# A nanobody loop along the strand of a thioesterase

A glutamate sits between a valine and a serine on one strand of our target, a thioesterase from Pseudomonadota. The starting nanobody runs its CDR3 loop along this strand, making backbone hydrogen bonds on either side of the acidic residue.

Target sequence: MGHMNVMYYINFFDQASCHALSACGYKWTEMGDQNMGFADVKHTVEYKGEQKVGSPIVVESCVTRRGRTSLTLKHRMTNAETGELAATMEVITIHFDLAARKPVPLREDTIELIDSLLVENPED

Starting nanobody: DVQLVESGGGLVQAGGSLRVSCAASGRISRIGPMGWFRQAPGKEREFVAAINWHGDDTYYADSVKGRFTISRDSAKNTVYLQMNSLKPEDTAVYYCAASNWLFVIGGPLPSSMDYWGQGTQVTVSS

Folding the sequences together gives this model.
Amino acid sequence: MGHMNVMYYINFFDQASCHALSACGYKWTEMGDQNMGFADVKHTVEYKGEQKVGSPIVVESCVTRRGRTSLTLKHRMTNAETGELAATMEVITIHFDLAARKPVPLREDTIELIDSLLVENPED
Amino acid sequence: DVQLVESGGGLVQAGGSLRVSCAASGRISRIGPMGWFRQAPGKEREFVAAINWHGDDTYYADSVKGRFTISRDSAKNTVYLQMNSLKPEDTAVYYCAASNWLFVIGGPLPSSMDYWGQGTQVTVSS
Repeated sequence: MGHMNVMYYINFFDQASCHALSACGYKWTEMGDQNMGFADVKHTVEYKGEQKVGSPIVVESCVTRRGRTSLTLKHRMTNAETGELAATMEVITIHFDLAARKPVPLREDTIELIDSLLVENPED
Repeated sequence: DVQLVESGGGLVQAGGSLRVSCAASGRISRIGPMGWFRQAPGKEREFVAAINWHGDDTYYADSVKGRFTISRDSAKNTVYLQMNSLKPEDTAVYYCAASNWLFVIGGPLPSSMDYWGQGTQVTVSS
């Protein structure tokens, strides 16, 4: 049978989130050095079809909303051979001071970049 | 919105090299993956190569790996495809494409591309 399990999907989506945050100006190495990070507070995942282990997949990401401390990301996973939509995930993630364990505002120097990247109503 | 203009196509002998370019204009801040697809007469459009604007990840179709190199010049909003060791099978119309999605893992699909150029003909003679 060899179908991808739930954890396999989440691993790809987590990788996609890291890339999306980096594109928004948040490199993981800089955040770690500054004891800052992002904490996911909500995942909404829809599984659209089973995929065999080893299937070629494509994951695409965008930013759909910016708050004061938060970003909403959207990912979609598609089977590269069949074109079938495999899963989608919407992520609400919070900019977070790891030492104080509190949400903090998005860095002022990233706001204009993030707003220029926003995609309203992305199609699945 | 976003406009893509290809250039650099032409006729070349097998074994030769050719470089095609794609210049992007308009609301380019939203471009994530950008790259090349090609379509030979009577065939479906197929992926060739792509690069993410917000990272330097590159993707190549197996048929072109080792022969083609994709690159970008962010100052000129331009993506280049250097095609070496060309074969008659590489003959096709080469289309530049770009997506509003911010990033792609695994290379883009034709169905995921939001913007397309007009195409540039590459012909490889034997």

Residues are numbered sequentially along each chain, without an antibody numbering scheme. Every structure and binding outcome here is predicted by computer, and none is measured. Each step mutates the reference, meaning the best nanobody so far, and is compared with it.

## Along the strand and its flanks

### Step 1

Problem: Binder Ile105 lies against target Val59 and shares a backbone hydrogen bond with it. Where does I105W stand relative to the reference?

Solution: Behind it in predicted binding, so Ile105 stays. Tryptophan keeps the Val59 contacts and also reaches target Phe12. The contacts don't explain the loss, though the double ring may be an awkward fit.

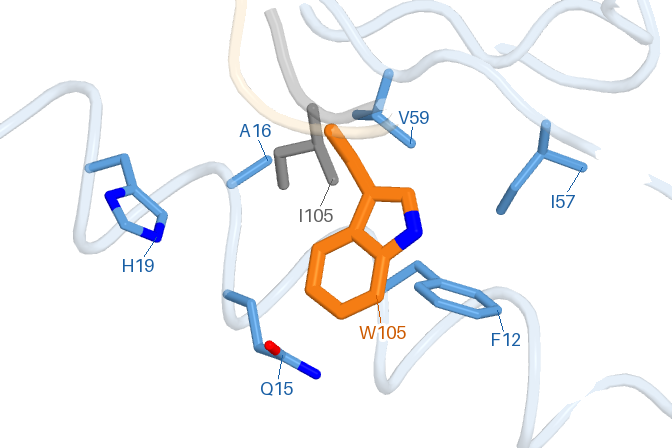
I105W near target Phe12 and Val59, with the old side chain gray, the new one orange and target residues blue. The close-ups each come from a single predicted structure, whose polar contacts are dashed; the text goes by what most predictions agree on, which may be fewer bonds.

### Step 2

Problem: Binder Asn100 grazes target Val119, and binder Ser112 hydrogen-bonds to target Glu60. Is there a binding penalty for N100K with S112R?

Solution: None; the prediction is a bonus, and both mutations enter the reference. Lys100 still only grazes Val119. Arg112 lies along target Glu60 and Arg76 and hydrogen-bonds to Thr78 and the Asp124 backbone. Its reach may outweigh repulsion from Arg76, but this step cannot divide the credit.

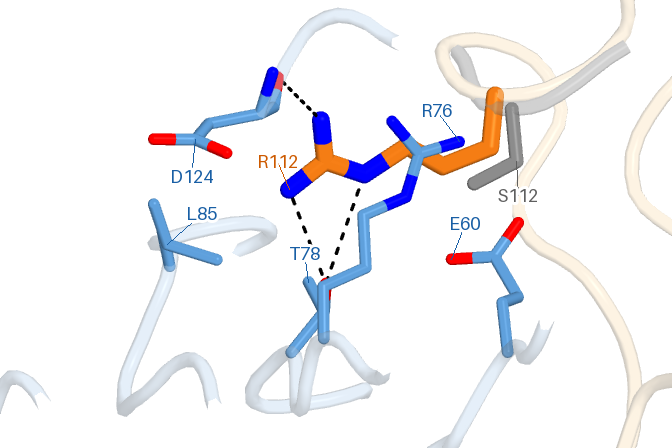
S112R with target Glu60, Arg76, Thr78 and Asp124.

### Step 3

Problem: Binder Val104 rests against target Glu60. Is the nanobody weaker or stronger with V104A?

Solution: Neither, by prediction, and Val104 stays. Alanine meets target Ala16 and His19 and forms a backbone hydrogen bond with Val59, while binder Ile105 loses touch with Ala16. The changes may roughly cancel.

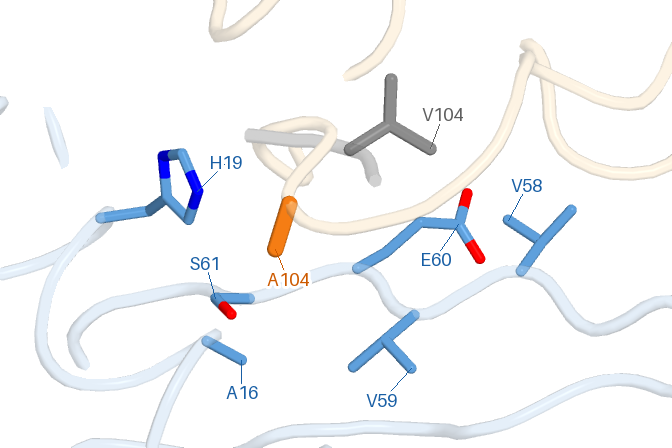
V104A with target Ala16, His19, Val59 and Glu60.

### Step 4

Problem: Binder Phe103 touches target His19 and pairs its backbone with Ser61, while binder Leu109 covers target Thr78 and Ala80. Are F103L and L109F worth making together?

Solution: Probably not; binding is predicted to fall sharply, and both are dropped. Leu103 only brushes the strand, Phe109 finds no stable contact, and binder Arg30 loses its hydrogen bond to the target Leu118 backbone. Both side chains remain hydrophobic, so shape probably matters, though either mutation could be responsible.

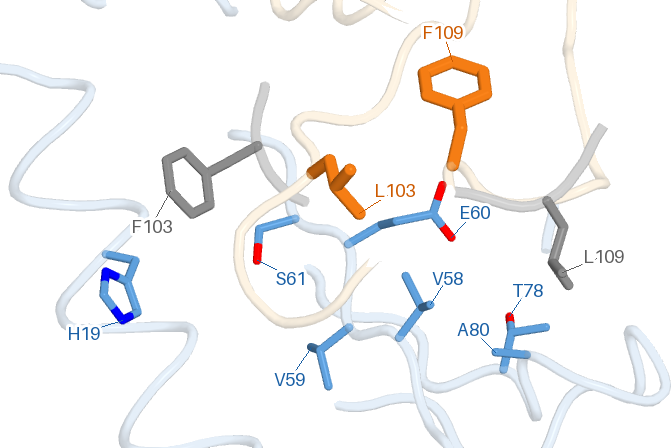
F103L and L109F with target His19, Ser61, Thr78 and Ala80.

### Step 5

Problem: Binder Trp101 spreads across target Glu60, Ser61, Cys62, Lys74, Arg76 and Pro122. Binder Arg112 meets target Glu60, Arg76, Thr78 and Asp124. Does W101N with R112S compromise recognition?

Solution: Yes, severely in the prediction, and the reference holds. The nanobody no longer has a reliable placement. Since the starting design docks with Ser112, suspicion falls on losing tryptophan's broad ring, although W101N is not tested alone.

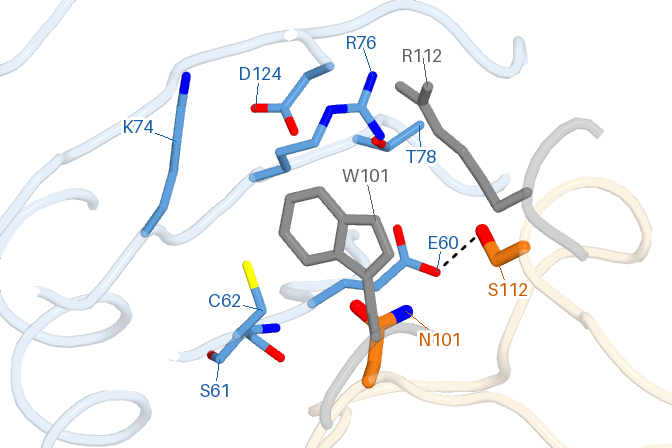
W101N and R112S with target Glu60, Cys62, Lys74, Arg76 and Thr78.

## Between the strand and the helices

### Step 6

Problem: In the current reference, binder Ile105 contacts target Gln15, Ala16 and His19 while its backbone bonds to Val59. How does I105V compare?

Solution: It trails the reference in predicted binding and is set aside. Valine keeps the backbone bond and touches Val59, but the helix contacts vanish. One carbon shorter, it probably cannot span the gap.

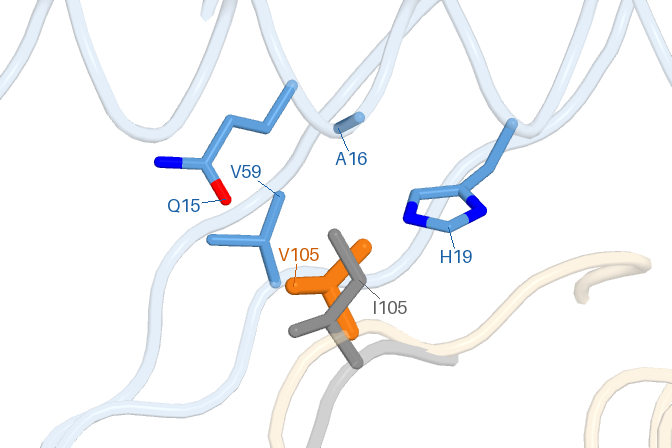
I105V with target Gln15, Ala16, His19 and Val59.

### Step 7

Problem: Binder Leu102 pairs its backbone with target Ser61 and leans on target Leu117. Does L102Q carry a penalty?

Solution: Yes, a large predicted one, so Leu102 stays. No dependable binding arrangement emerges. Glutamine's polar amide likely suits these hydrophobic surroundings poorly, which could unsettle the backbone pairing too.

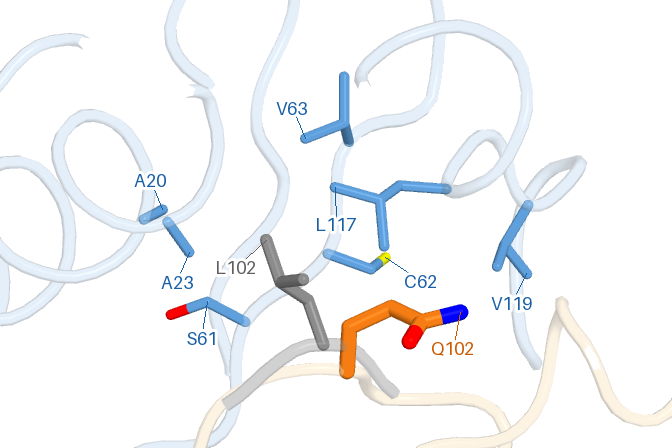
L102Q with target Ala20, Ala23, Ser61 and Leu117.

## Around Val58 and the neighboring strand

### Step 8

Problem: Binder Leu109 sits over target Thr78 and Ala80. Does L109P make the nanobody weaker or stronger?

Solution: Much weaker, as predicted, and it is discarded. Proline makes no lasting target contact, and binder Arg112 stops resting against target Glu60. Proline lacks leucine's reach and restricts the backbone, so it may disturb this whole stretch.

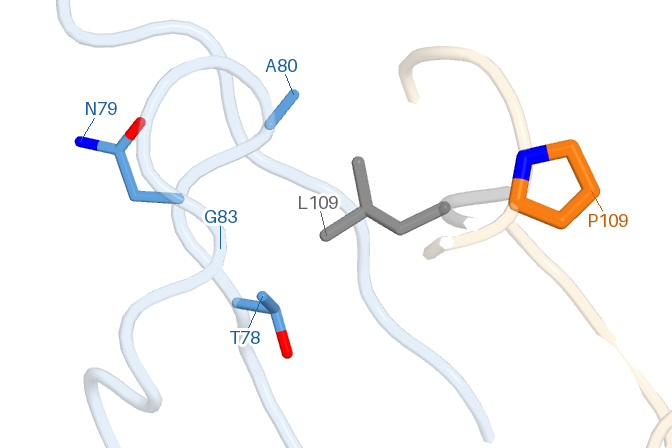
L109P with target Thr78, Asn79 and Ala80.

### Step 9

Problem: Binder Ile105 still touches target Gln15, Ala16 and His19, with its backbone bonded to Val59. Is I105Y worth making?

Solution: Probably, yes. A gain is predicted, and Tyr105 joins the reference. It keeps the backbone bond and nestles against target Phe12, Ile57 and Val59. Elsewhere, binder Ser29 gains contact with target Ser116, and binder Leu102 leaves target Leu117.

Tryptophan, tried in the starting design, also reaches Phe12 but not Ile57. A single ring may fit this hydrophobic patch better than a double one.

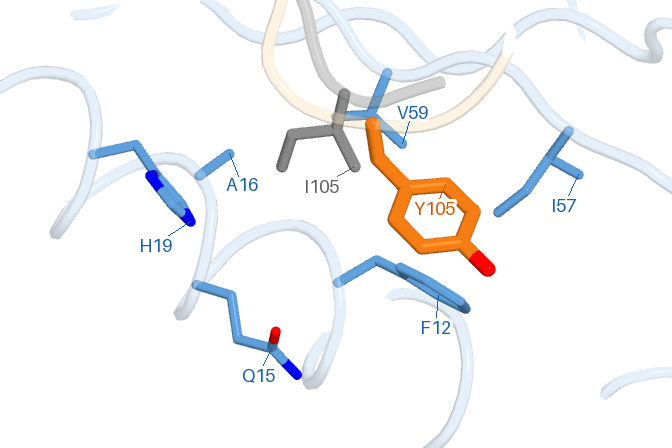
I105Y with target Phe12, Ala16, His19, Ile57 and Val59.

### Step 10

Problem: Binder Gly106 just skims target Ile57 and Val58. Does G106K compromise recognition?

Solution: Yes, heavily in the model, so glycine stays. The complex has no trustworthy geometry. Light contact need not mean free space: there may be no room for a side chain, or the loop may need a bend that glycine makes easily.

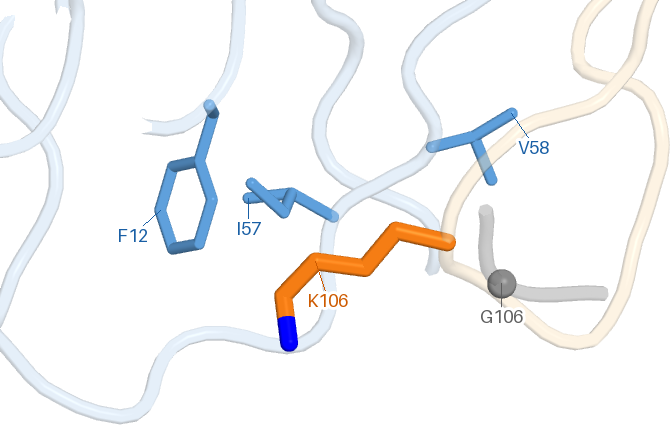
G106K with target Phe12, Ile57 and Val58.

### Step 11

Problem: Binder Arg112 lies along target Glu60 and Arg76, bonding to Thr78 and the Asp124 backbone. Where does R112Y stand?

Solution: Far behind the reference in predicted binding, with no convincing docked position. Arg112 stays. Tyrosine removes the like charge beside Arg76, but its rigid ring probably fits badly where a flexible arginine or small serine can sit.

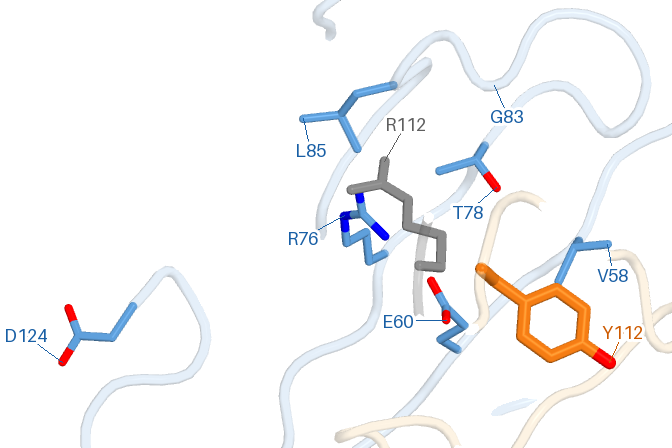
R112Y with target Glu60, Arg76, Thr78 and Asp124.

## Both sides of the strand

### Step 12

Problem: Binder Tyr105 contacts target Phe12, Ile57 and Val59, and binder Arg112 spans target Glu60, Arg76, Thr78 and Asp124. Is there a cost to reverting both, with Y105I and R112S?

Solution: Yes, a penalty is predicted, and neither reversion is kept. Ile105 touches target Phe12, Ala16 and Val59 but misses Ile57. Ser112 bonds to Glu60 and, through its backbone, to Arg76, but misses Thr78 and Asp124. Binder Leu102 regains target Leu117, while binder Ser29 loses target Ser116. The shorter reach of either residue could contribute.

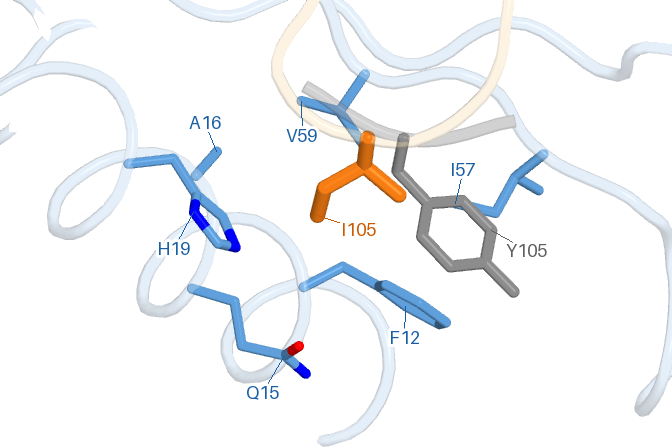
Y105I with target Phe12, Ala16, Ile57 and Val59.

### Step 13

Problem: Binder Leu102 now touches target Ala23 and pairs with the Ser61 backbone. Binder Leu109 covers target Val58, Thr78 and Ala80. Weaker or stronger with L102A and L109F?

Solution: Far weaker by prediction, so both leucines remain. Ala102 keeps only the backbone bond, Phe109 again has no stable contact, and the nanobody shifts. Binder Phe103 moves onto target Ala20, Ala23 and Cys24, perhaps filling the vacated space. Binder Ser29, His54 and Val104 lose target Ser116, Leu113 and Ala16, respectively. The share owed to each mutation is unknown.

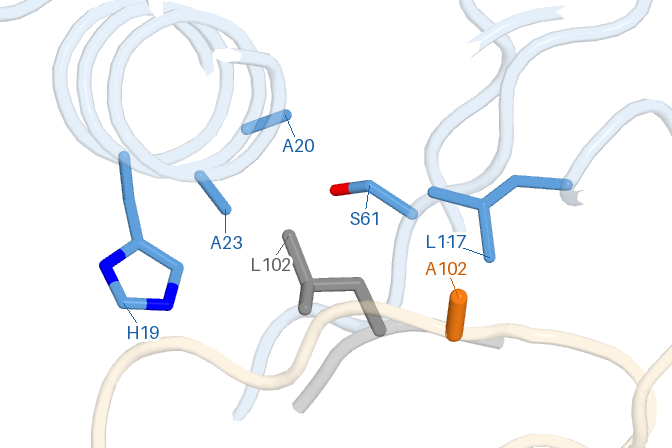
L102A with target Ala20, Ala23, Ser61 and Leu117.

## The rim near the target's tail

### Step 14

Problem: In CDR1, binder Arg30 now only brushes target Ser116 and Leu118. Is R30K worthwhile?

Solution: Not for binding; no real change is expected, and Arg30 stays. Lysine hydrogen-bonds to the target Asp115 backbone, while binder Ser29 loses target Ser116. This peripheral spot seems to accept either long, positive side chain.

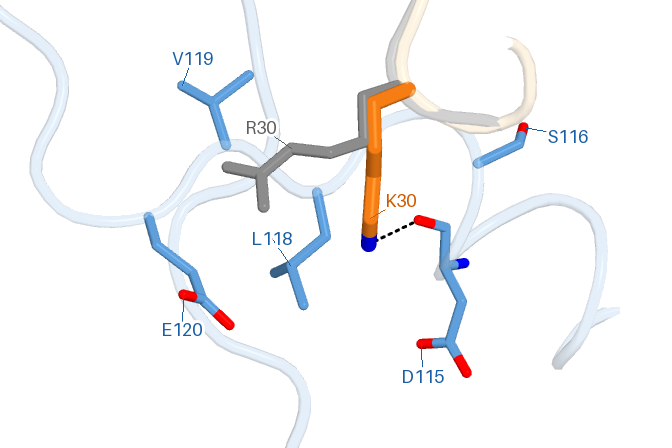
R30K with target Asp115, Ser116 and Leu118.

### Step 15

Problem: Binder Arg112 reaches past target Glu60, Arg76 and Thr78 to the backbone of Asp124. Does R112Q compromise recognition?

Solution: Yes, predicted recognition suffers, and arginine is retained. Glutamine touches Glu60 and hydrogen-bonds to it and Thr78, but misses Asp124. Binder Leu109 loses target Val58 and Thr78, and binder Ser29 loses target Ser116. This lone mutation suggests that arginine's length or charge is useful, even beside Arg76.

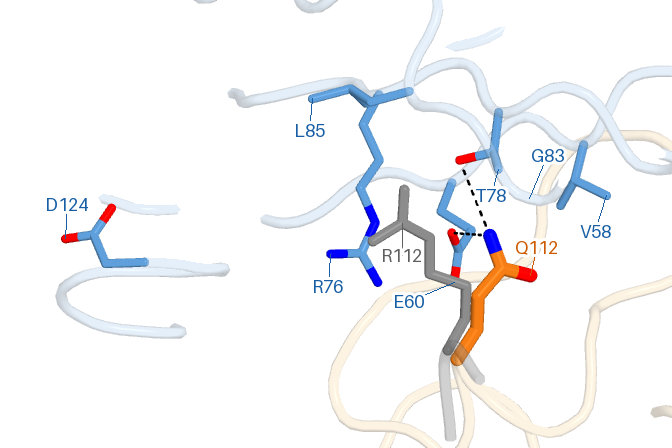
R112Q with target Val58, Glu60, Thr78 and Asp124.

## The glycines of CDR3

### Step 16

Problem: Binder Gly106 passes lightly over target Ile57 and Val58. Where does G106T stand against the reference?

Solution: Far behind in the prediction, with no reliable placement, so Gly106 stays. A small neutral residue fares like lysine, which points to tight space or backbone geometry rather than charge.

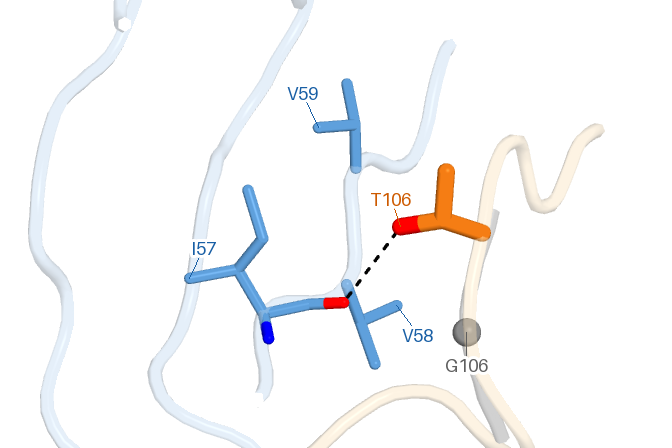
G106T with target Ile57, Val58 and Val59.

### Step 17

Problem: Binder Gly107 makes only glancing contact with target Val58. Any penalty from G107V?

Solution: None; predicted binding improves, and Val107 is kept. Valine still only grazes Val58, and binder Ser29 loses target Ser116, so the contacts don't explain the gain. Valine may make the loop less floppy.

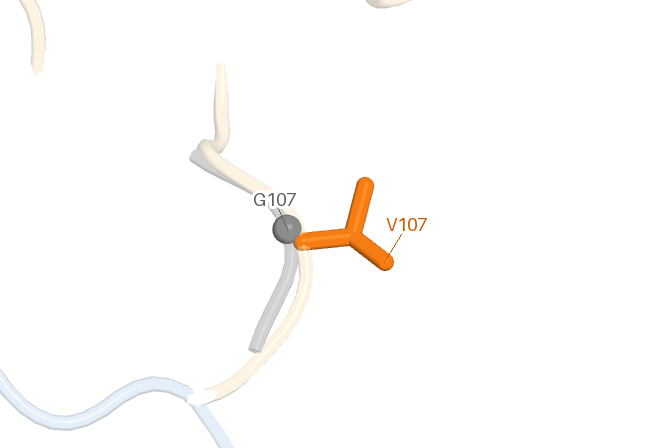
G107V, with no target residue close enough to be drawn.

## What this target wants

The best design carries N100K, I105Y, G107V and S112R. Its modelled interface is confident, and its predicted binding is far better than that of the start.

Final nanobody: DVQLVESGGGLVQAGGSLRVSCAASGRISRIGPMGWFRQAPGKEREFVAAINWHGDDTYYADSVKGRFTISRDSAKNTVYLQMNSLKPEDTAVYYCAASKWLFVYGVPLPSRMDYWGQGTQVTVSS

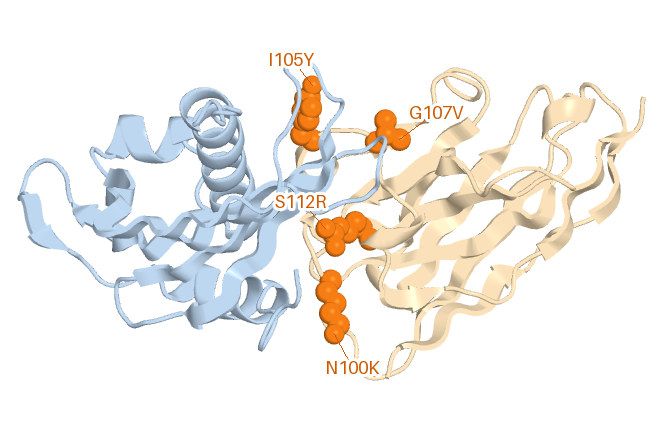
The final complex, with the target pale blue, the binder pale orange and side chains that differ from the start as orange spheres.

The predictions favor a CDR3 that pairs its backbone with target Val59 and Ser61 and fills the surfaces on either side. On the binder, that means leucine at 102 toward target Ala23, tyrosine at 105 against Phe12, Ile57 and Val59, and leucine at 109 over Val58, Thr78 and Ala80. Position 112 does best with arginine, reaching from Glu60 to Thr78 and Asp124. The broad Trp101 and Phe103 look worth keeping, although each is changed only alongside another mutation.

The modelled loop prefers glycine at 106 and valine at 107. It tolerates alanine at 104, as CDR1 does lysine at 30. Binder Lys100 ends up against target Val119, and His54 of CDR2 meets target Leu113, Ser116 and Leu117, but neither is tested alone.

The predictions argue against glutamine at 102, valine or tryptophan at 105, lysine or threonine at 106, proline and probably phenylalanine at 109, and tyrosine or glutamine at 112.